The target is the P-II family nitrogen regulator.

Target sequence: MNKVEAIIRPEKLTDVKEALAKAGLIGLNVVNVTGRGAQRGVTAGGSRGVGRYEIDMLPKVKLELVVADDKTETAIDTIIENARTGNIGDGKIFVSPVSNAIKVRTGEQGEAAL

Starting binder sequence: DDEVREVFFQYLKYLSSRFGLGDKYEDLVKKFSSDEGFKKLVDLYKEFSAQDDYDPKGYLEALINLQ

All structures and outcomes here come from computer predictions rather than measurements, and real binding may differ.

Round 1 changes the binder's aspartate 1 to glutamine, glutamate 6 to leucine and tyrosine 45 to phenylalanine, and together the edits are predicted to be harmless. In the starting design, Asp1 hydrogen-bonds to target Thr14 and forms a salt bridge with target Lys17, Glu6 grazes target Asn32, and Tyr45 rests on target Leu58 and Pro59. The variant cannot be placed reliably, so its contacts are unknown. The starting design remains the running best.

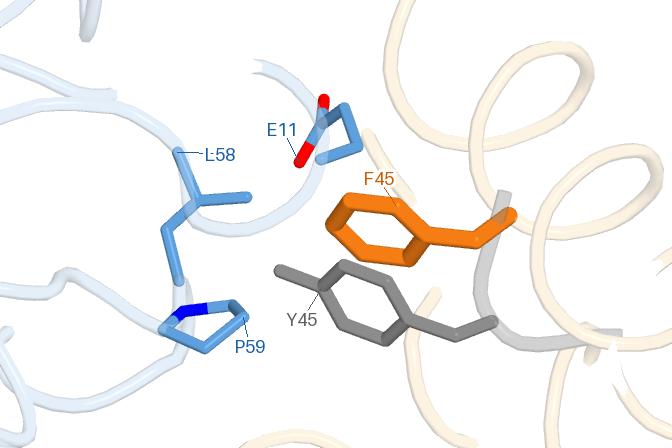
Tyrosine 45 to phenylalanine near target Glu11, Leu58 and Pro59, with the old side chain gray, the new one orange and target residues blue. Here and below, any dashes link polar atoms that lie close in one sampled model; a bond that most other predictions lack is treated as absent in the text.

Round 2 changes arginine 18 to lysine, phenylalanine 19 to histidine and aspartate 52 to asparagine. The predicted effect is positive. Both Arg18 and Phe19, in the binder's first helix, lie against target Met57 beforehand. Afterward Lys18 forms a salt bridge with target Asp56, while His19 and Asn52 have no lasting contact. The binder also shifts, bringing Val7 onto target Pro59 and costing Tyr11 its hydrogen bond to the backbone of target Met57. No single edit can take the credit, and all three enter the running best.

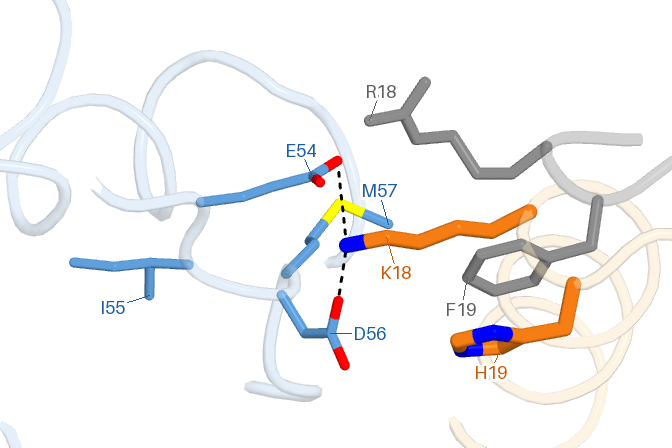
Arginine 18 to lysine and phenylalanine 19 to histidine, beside target Asp56 and Met57.

In round 3, valine 4 to aspartate, tyrosine 45 to phenylalanine and proline 56 to alanine make predicted binding much weaker. In the running best, Val4 covers target Pro10 and Leu13, Tyr45 meets target Glu11 and Pro59, and Pro56 brushes target Asp56. The variant's position is uncertain, but putting a charge against the nonpolar patch under binder residue 4 is a plausible cost.

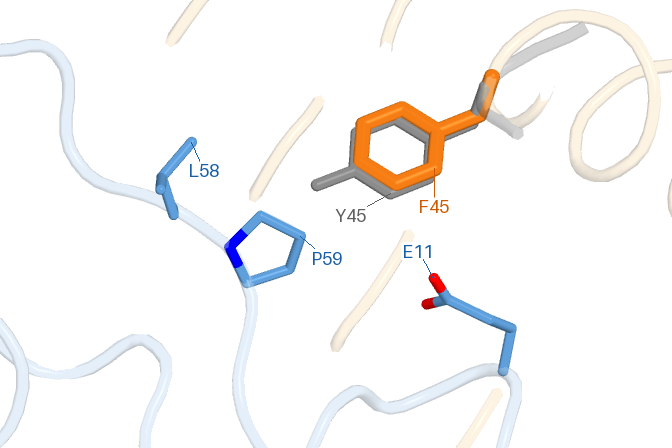
Tyrosine 45 to phenylalanine, overlaid on the earlier pose near target Glu11, Leu58 and Pro59.

Round 4 tries phenylalanine 8 to valine, tyrosine 11 to tryptophan and valine 42 to lysine, with a strongly negative predicted effect. The binder's Phe8 sits on target Pro10, Tyr11 lies on target Met57 and Pro59, and Val42 just reaches target Glu11. Shrinking one ring and enlarging another may spoil the first helix's fit, though no dependable pose confirms this.

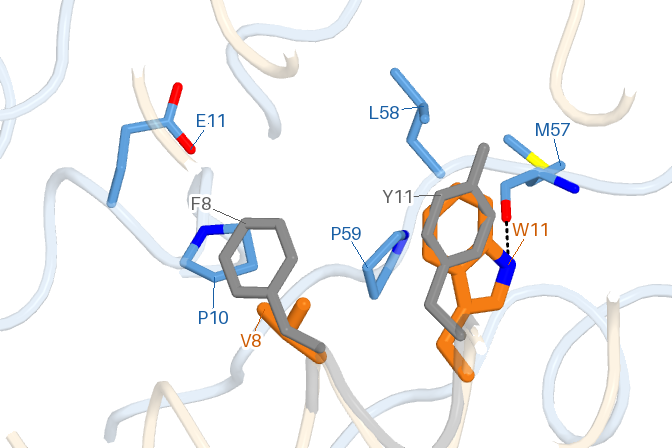
Tyrosine 11 to tryptophan and phenylalanine 8 to valine, near target Pro10, Met57 and Pro59.

Round 5 makes one edit, lysine 46 to histidine, and it is predicted to be very harmful. Lys46, in the binder's third helix, lies against target Glu11. The variant's contacts are unresolved, but a short, rigid ring may be a poor substitute for a flexible chain beside this glutamate.

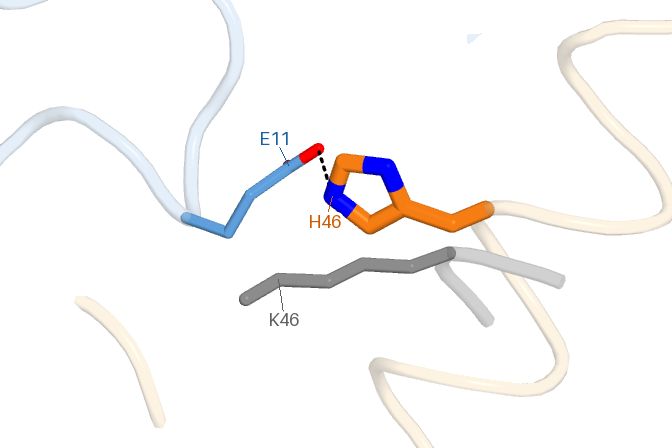
Lysine 46 to histidine, beside target Glu11.

With valine 7 to glutamate, the round 6 design is expected to be a weaker binder. Val7 nestles among target Pro10, Asn32 and Pro59. Burying a carboxylate there would probably cost it water without supplying a positive partner, although the variant has no trustworthy placement.

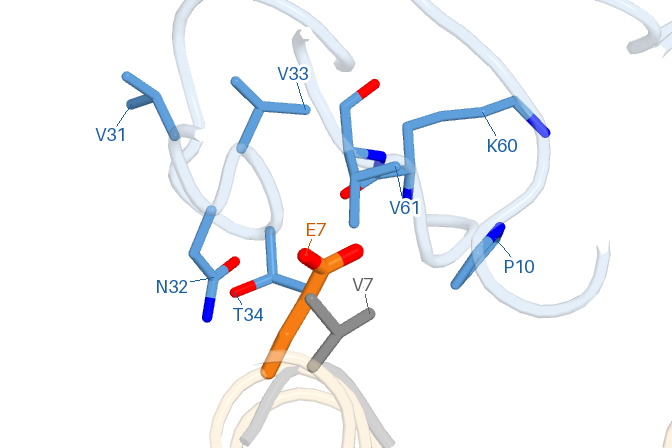
Valine 7 to glutamate, overlaid on the earlier pose near target Pro10, Asn32 and Val61.

Round 7 combines glutamate 6 to methionine, lysine 18 to arginine and lysine 46 to phenylalanine. Predicted binding is much weaker, and the pose is uncertain. The binder's Glu6 has little contact to lose, and arginine could in principle keep Lys18's pairing with target Asp56. Suspicion falls on position 46, where a ring again replaces the lysine next to target Glu11.

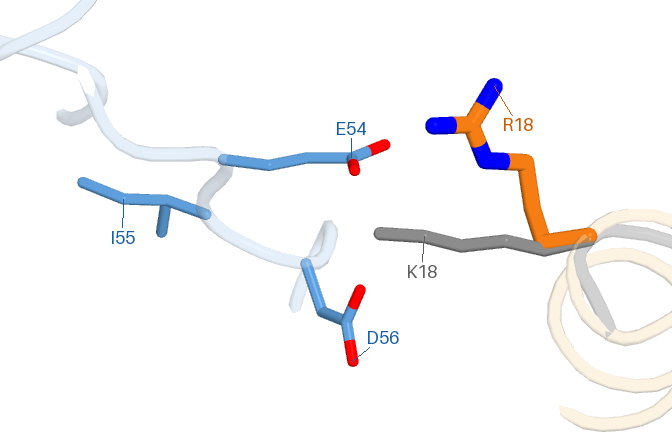
Lysine 18 to arginine, overlaid on the earlier pose near target Glu54, Ile55 and Asp56.

For round 8, aspartate 1 to glutamate, tyrosine 14 to tryptophan and tyrosine 45 to glutamine are together predicted to be very harmful. The edits disturb Asp1's links to target Thr14 and Lys17, Tyr14's packing and hydrogen bond with target Met57, and Tyr45's cover of target Glu11 and Pro59. With no reliable new contacts, the loss cannot be apportioned.

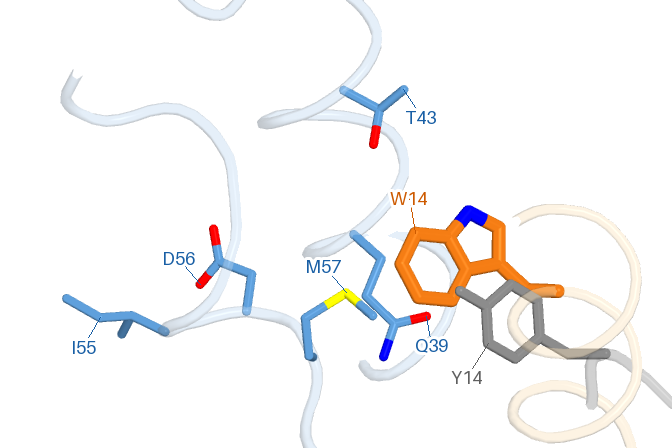
Tyrosine 14 to tryptophan, near target Ile55, Asp56 and Met57.

Round 9 changes valine 7 to phenylalanine, and the predicted effect is strongly negative. The variant finds no convincing placement. Phenylalanine is nonpolar like valine, so the likely trouble is shape: the space among target Pro10, Asn32 and Pro59 seems too tight for a ring.

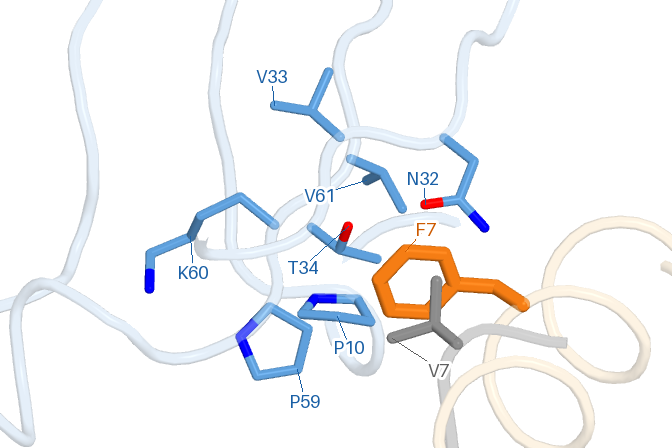
Valine 7 to phenylalanine, among target Pro10, Asn32, Pro59 and Val61.

In round 10 the edits are aspartate 1 to glycine, glutamate 3 to asparagine and lysine 18 to glutamate, and predicted binding is weaker. Glycine cannot keep Asp1's side-chain bonds to target Thr14 and Lys17, and asparagine shortens the residue touching target Val30. Binder Glu18 could also repel target Asp56. These remain possibilities, since the pose is unsettled.

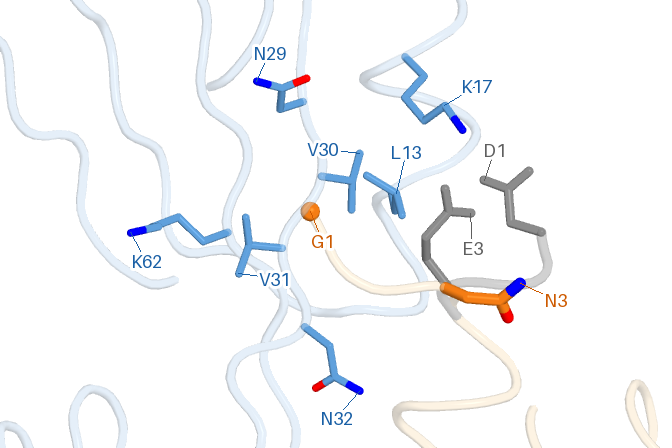
Aspartate 1 to glycine and glutamate 3 to asparagine, overlaid on the earlier pose near target Lys17 and Val30.

Round 11 changes glutamate 6 to aspartate, valine 7 to leucine and valine 42 to leucine, giving what is expected to be a weaker binder with unknown contacts. Of the three binder residues, only Val7 has substantial contact beforehand. Leucine branches farther from the backbone and may fit poorly against target Pro10 and Asn32, but this round does not isolate it.

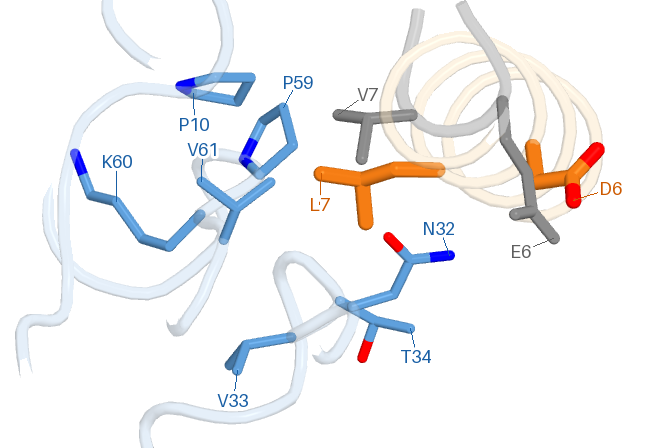
Valine 7 to leucine and glutamate 6 to aspartate, near target Pro10 and Asn32.

Round 12's edit, lysine 18 to alanine, is predicted to be harmless. The salt bridge to target Asp56 disappears, and Ala18 makes no lasting contact. The bridge therefore seems to contribute little in this pose, as often happens when water competes for both charges. The running best keeps its lysine.

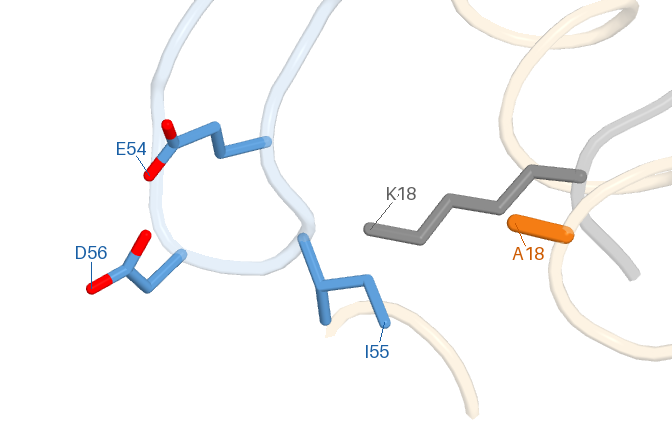
Lysine 18 to alanine, near target Glu54, Ile55 and Asp56.

Round 13 brings glutamine 10 to methionine, tyrosine 11 to tryptophan and tyrosine 45 to arginine, and the predicted effect is negative. The binder's Gln10 only skims target Asn32, whereas both tyrosines lean on target Pro59. Extra bulk at 11 or the missing ring at 45 could be responsible, but the variant cannot be positioned well enough to tell.

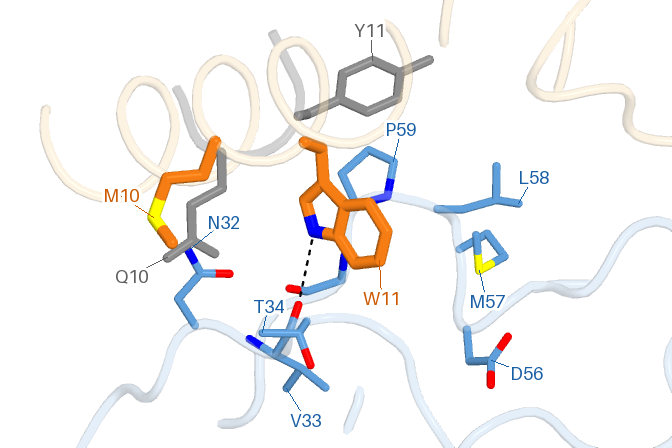
Tyrosine 11 to tryptophan and glutamine 10 to methionine, near target Asn32, Met57 and Pro59.

Round 14 tests tyrosine 45 to leucine alone, which is predicted to be harmful. The new contacts are uncertain, but leucine presumably cannot span target Glu11 and Pro59 as the flat ring does. That fits round 1, where phenylalanine is tolerated alongside other edits.

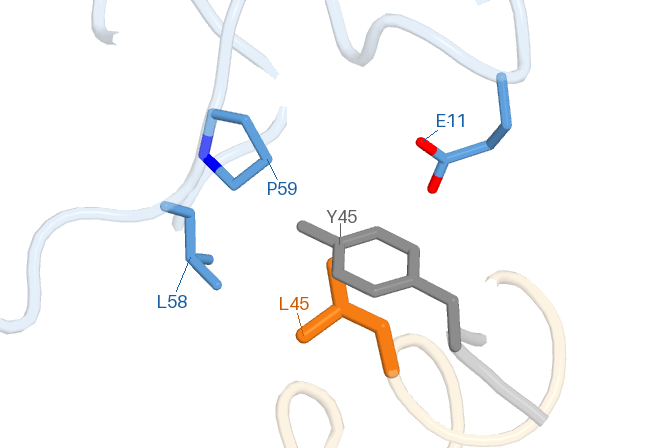
Tyrosine 45 to leucine, near target Glu11, Leu58 and Pro59.

In round 15, aspartate 1 to threonine, glutamate 3 to tyrosine and tyrosine 54 to proline lead to weaker predicted binding. The binder loses the charge that pairs with target Lys17, gains bulk beside target Val30, and gives up a loop ring that rests on target Leu58. No clear pose emerges to separate these effects.

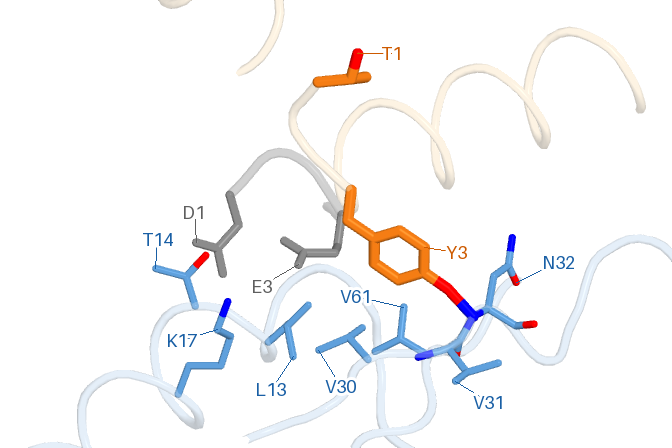
Glutamate 3 to tyrosine and aspartate 1 to threonine, near target Thr14, Lys17 and Val30.

Round 16 changes tyrosine 11 to serine, and predicted binding is much stronger. Where the tyrosine lies on target Met57 and Pro59, the serine hydrogen-bonds to target Asn32 and fits against target Thr34 and Pro59. The binder shifts: Val7's backbone also bonds to target Asn32, Glu3 meets target Leu13, and Phe8 reaches target Pro59. It gives up Asp1's salt bridge with target Lys17, Val4's contact with target Pro10 and Val7's with target Pro59.

A small polar side chain probably lets the first helix settle against the target's strand, which is consistent with both tryptophan variants faring poorly. Ser11 joins the running best.

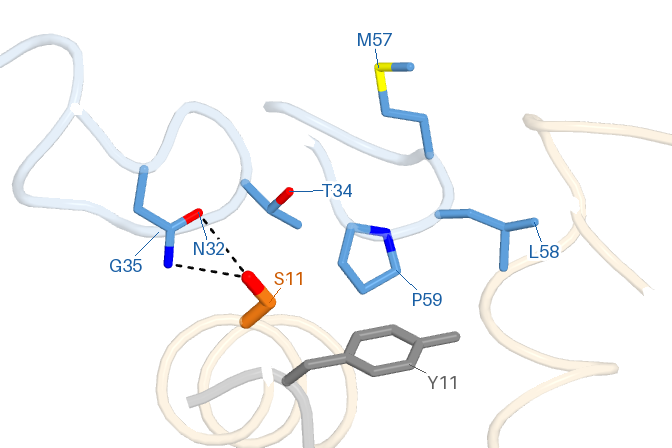
Tyrosine 11 to serine, near target Asn32, Thr34, Met57 and Pro59.

With asparagine 52 to phenylalanine, round 17 is expected to give a much weaker binder. The loop residue Asn52 scarcely touches target Leu58, while Phe52 packs against target Ile88, and Tyr54 gains contact with target Leu58. However, Tyr14 and Ser49 lose hydrogen bonds to target Ile55's backbone and target Lys60 respectively, and Leu15 leaves target Pro59. The new nonpolar contact seems to come at the expense of the wider fit.

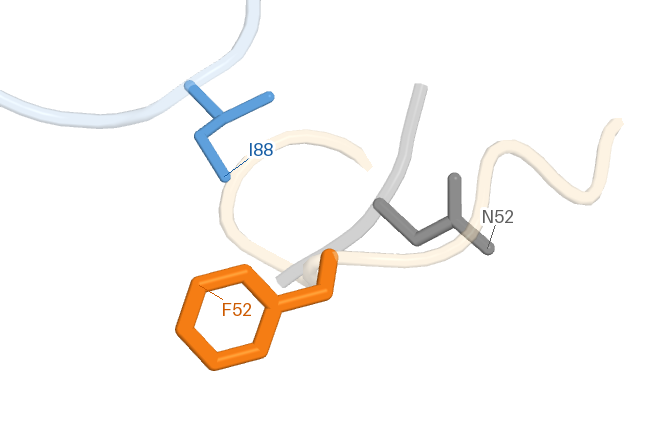
Asparagine 52 to phenylalanine, beside target Ile88.

Round 18 changes lysine 46 to glutamine, phenylalanine 48 to proline and alanine 50 to methionine, with a negative predicted effect. Binder Gln46 stays against target Glu11 and adds a hydrogen bond to it. Pro48 loses a faint contact with target Leu58, and Met50 trades alanine's packing on target Asn87 for a light touch on that leucine. Despite gains elsewhere, the same contacts of Tyr14, Leu15 and Ser49 vanish as in round 17. Proline, lacking a backbone NH, may distort the third helix.

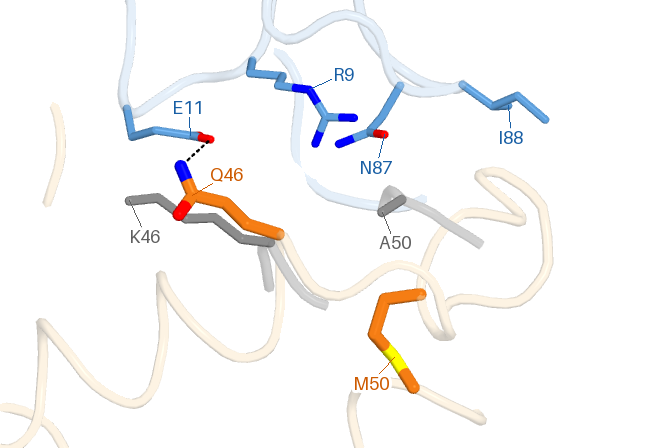
Lysine 46 to glutamine and alanine 50 to methionine, near target Glu11 and Asn87.

Round 19 changes valine 7 to isoleucine, glycine 22 to glutamate and proline 56 to alanine, a combination predicted to be helpful. Binder Ile7 keeps valine's packing on target Pro10 and Val61 and its backbone bond to target Asn32. Position 22 makes no lasting contact before or after. Pro56 lies on target Asp56 and Met57, whereas Ala56 packs on target Asp56 and Leu58 and hydrogen-bonds through its backbone to that aspartate.

The binder's Lys18 and the backbone of its Lys57 also form bonds to target Asp56, and Asp53 meets target Gly89, while Tyr14 loses its bond to target Ile55. Replacing proline frees a backbone NH, which may help in this pose, but the edit is not isolated and also appears in round 3's much weaker prediction. All three edits are kept.

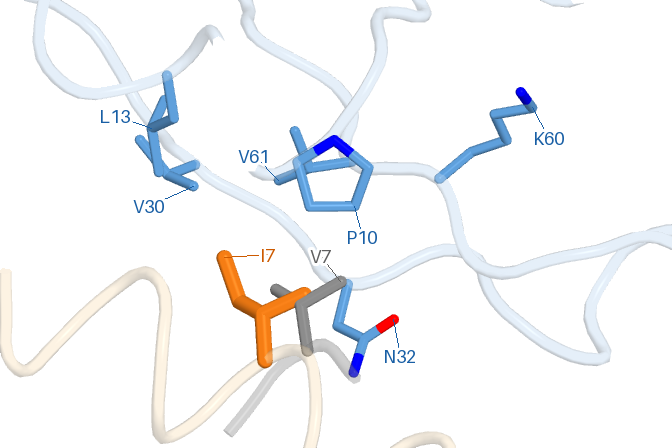
Valine 7 to isoleucine, near target Pro10, Asn32 and Val61.

This design is the overall best, with a confidently modelled interface and much stronger predicted binding than the start.

Final binder sequence: DDEVREIFFQSLKYLSSKHGLEDKYEDLVKKFSSDEGFKKLVDLYKEFSAQNDYDAKGYLEALINLQ

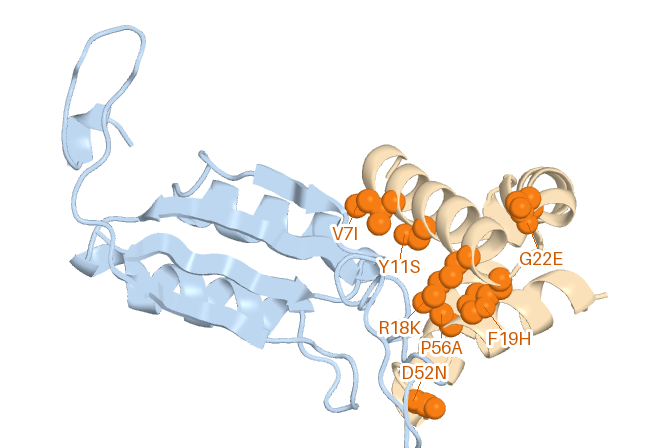
The final complex, with the target pale blue, the binder pale orange and side chains that differ from the start as orange spheres.

The predictions favor a first helix that sits close to the target. Binder position 7 suits valine or isoleucine against target Pro10 and Val61, with Phe8 alongside. Position 11 gives the clearest gain, with a small serine that hydrogen-bonds to target Asn32 and Thr34.

In the third helix, they favor an aromatic ring at 45, where tyrosine covers target Arg9, Pro10, Glu11, Leu58 and Pro59. Lysine suits position 46 beside target Glu11, and Ser49 bonds to target Arg9 and Lys60. Farther along, binder Asp53 pairs with target Lys60 and joins the backbone of target Leu58, while Ala56 offers its backbone to target Asp56.

The predictions argue against charge or a ring at binder position 7, bulk at 11, leucine at 45, a ring at 46 and phenylalanine at 52. Proline within the third helix is also suspect, though it is never tested alone.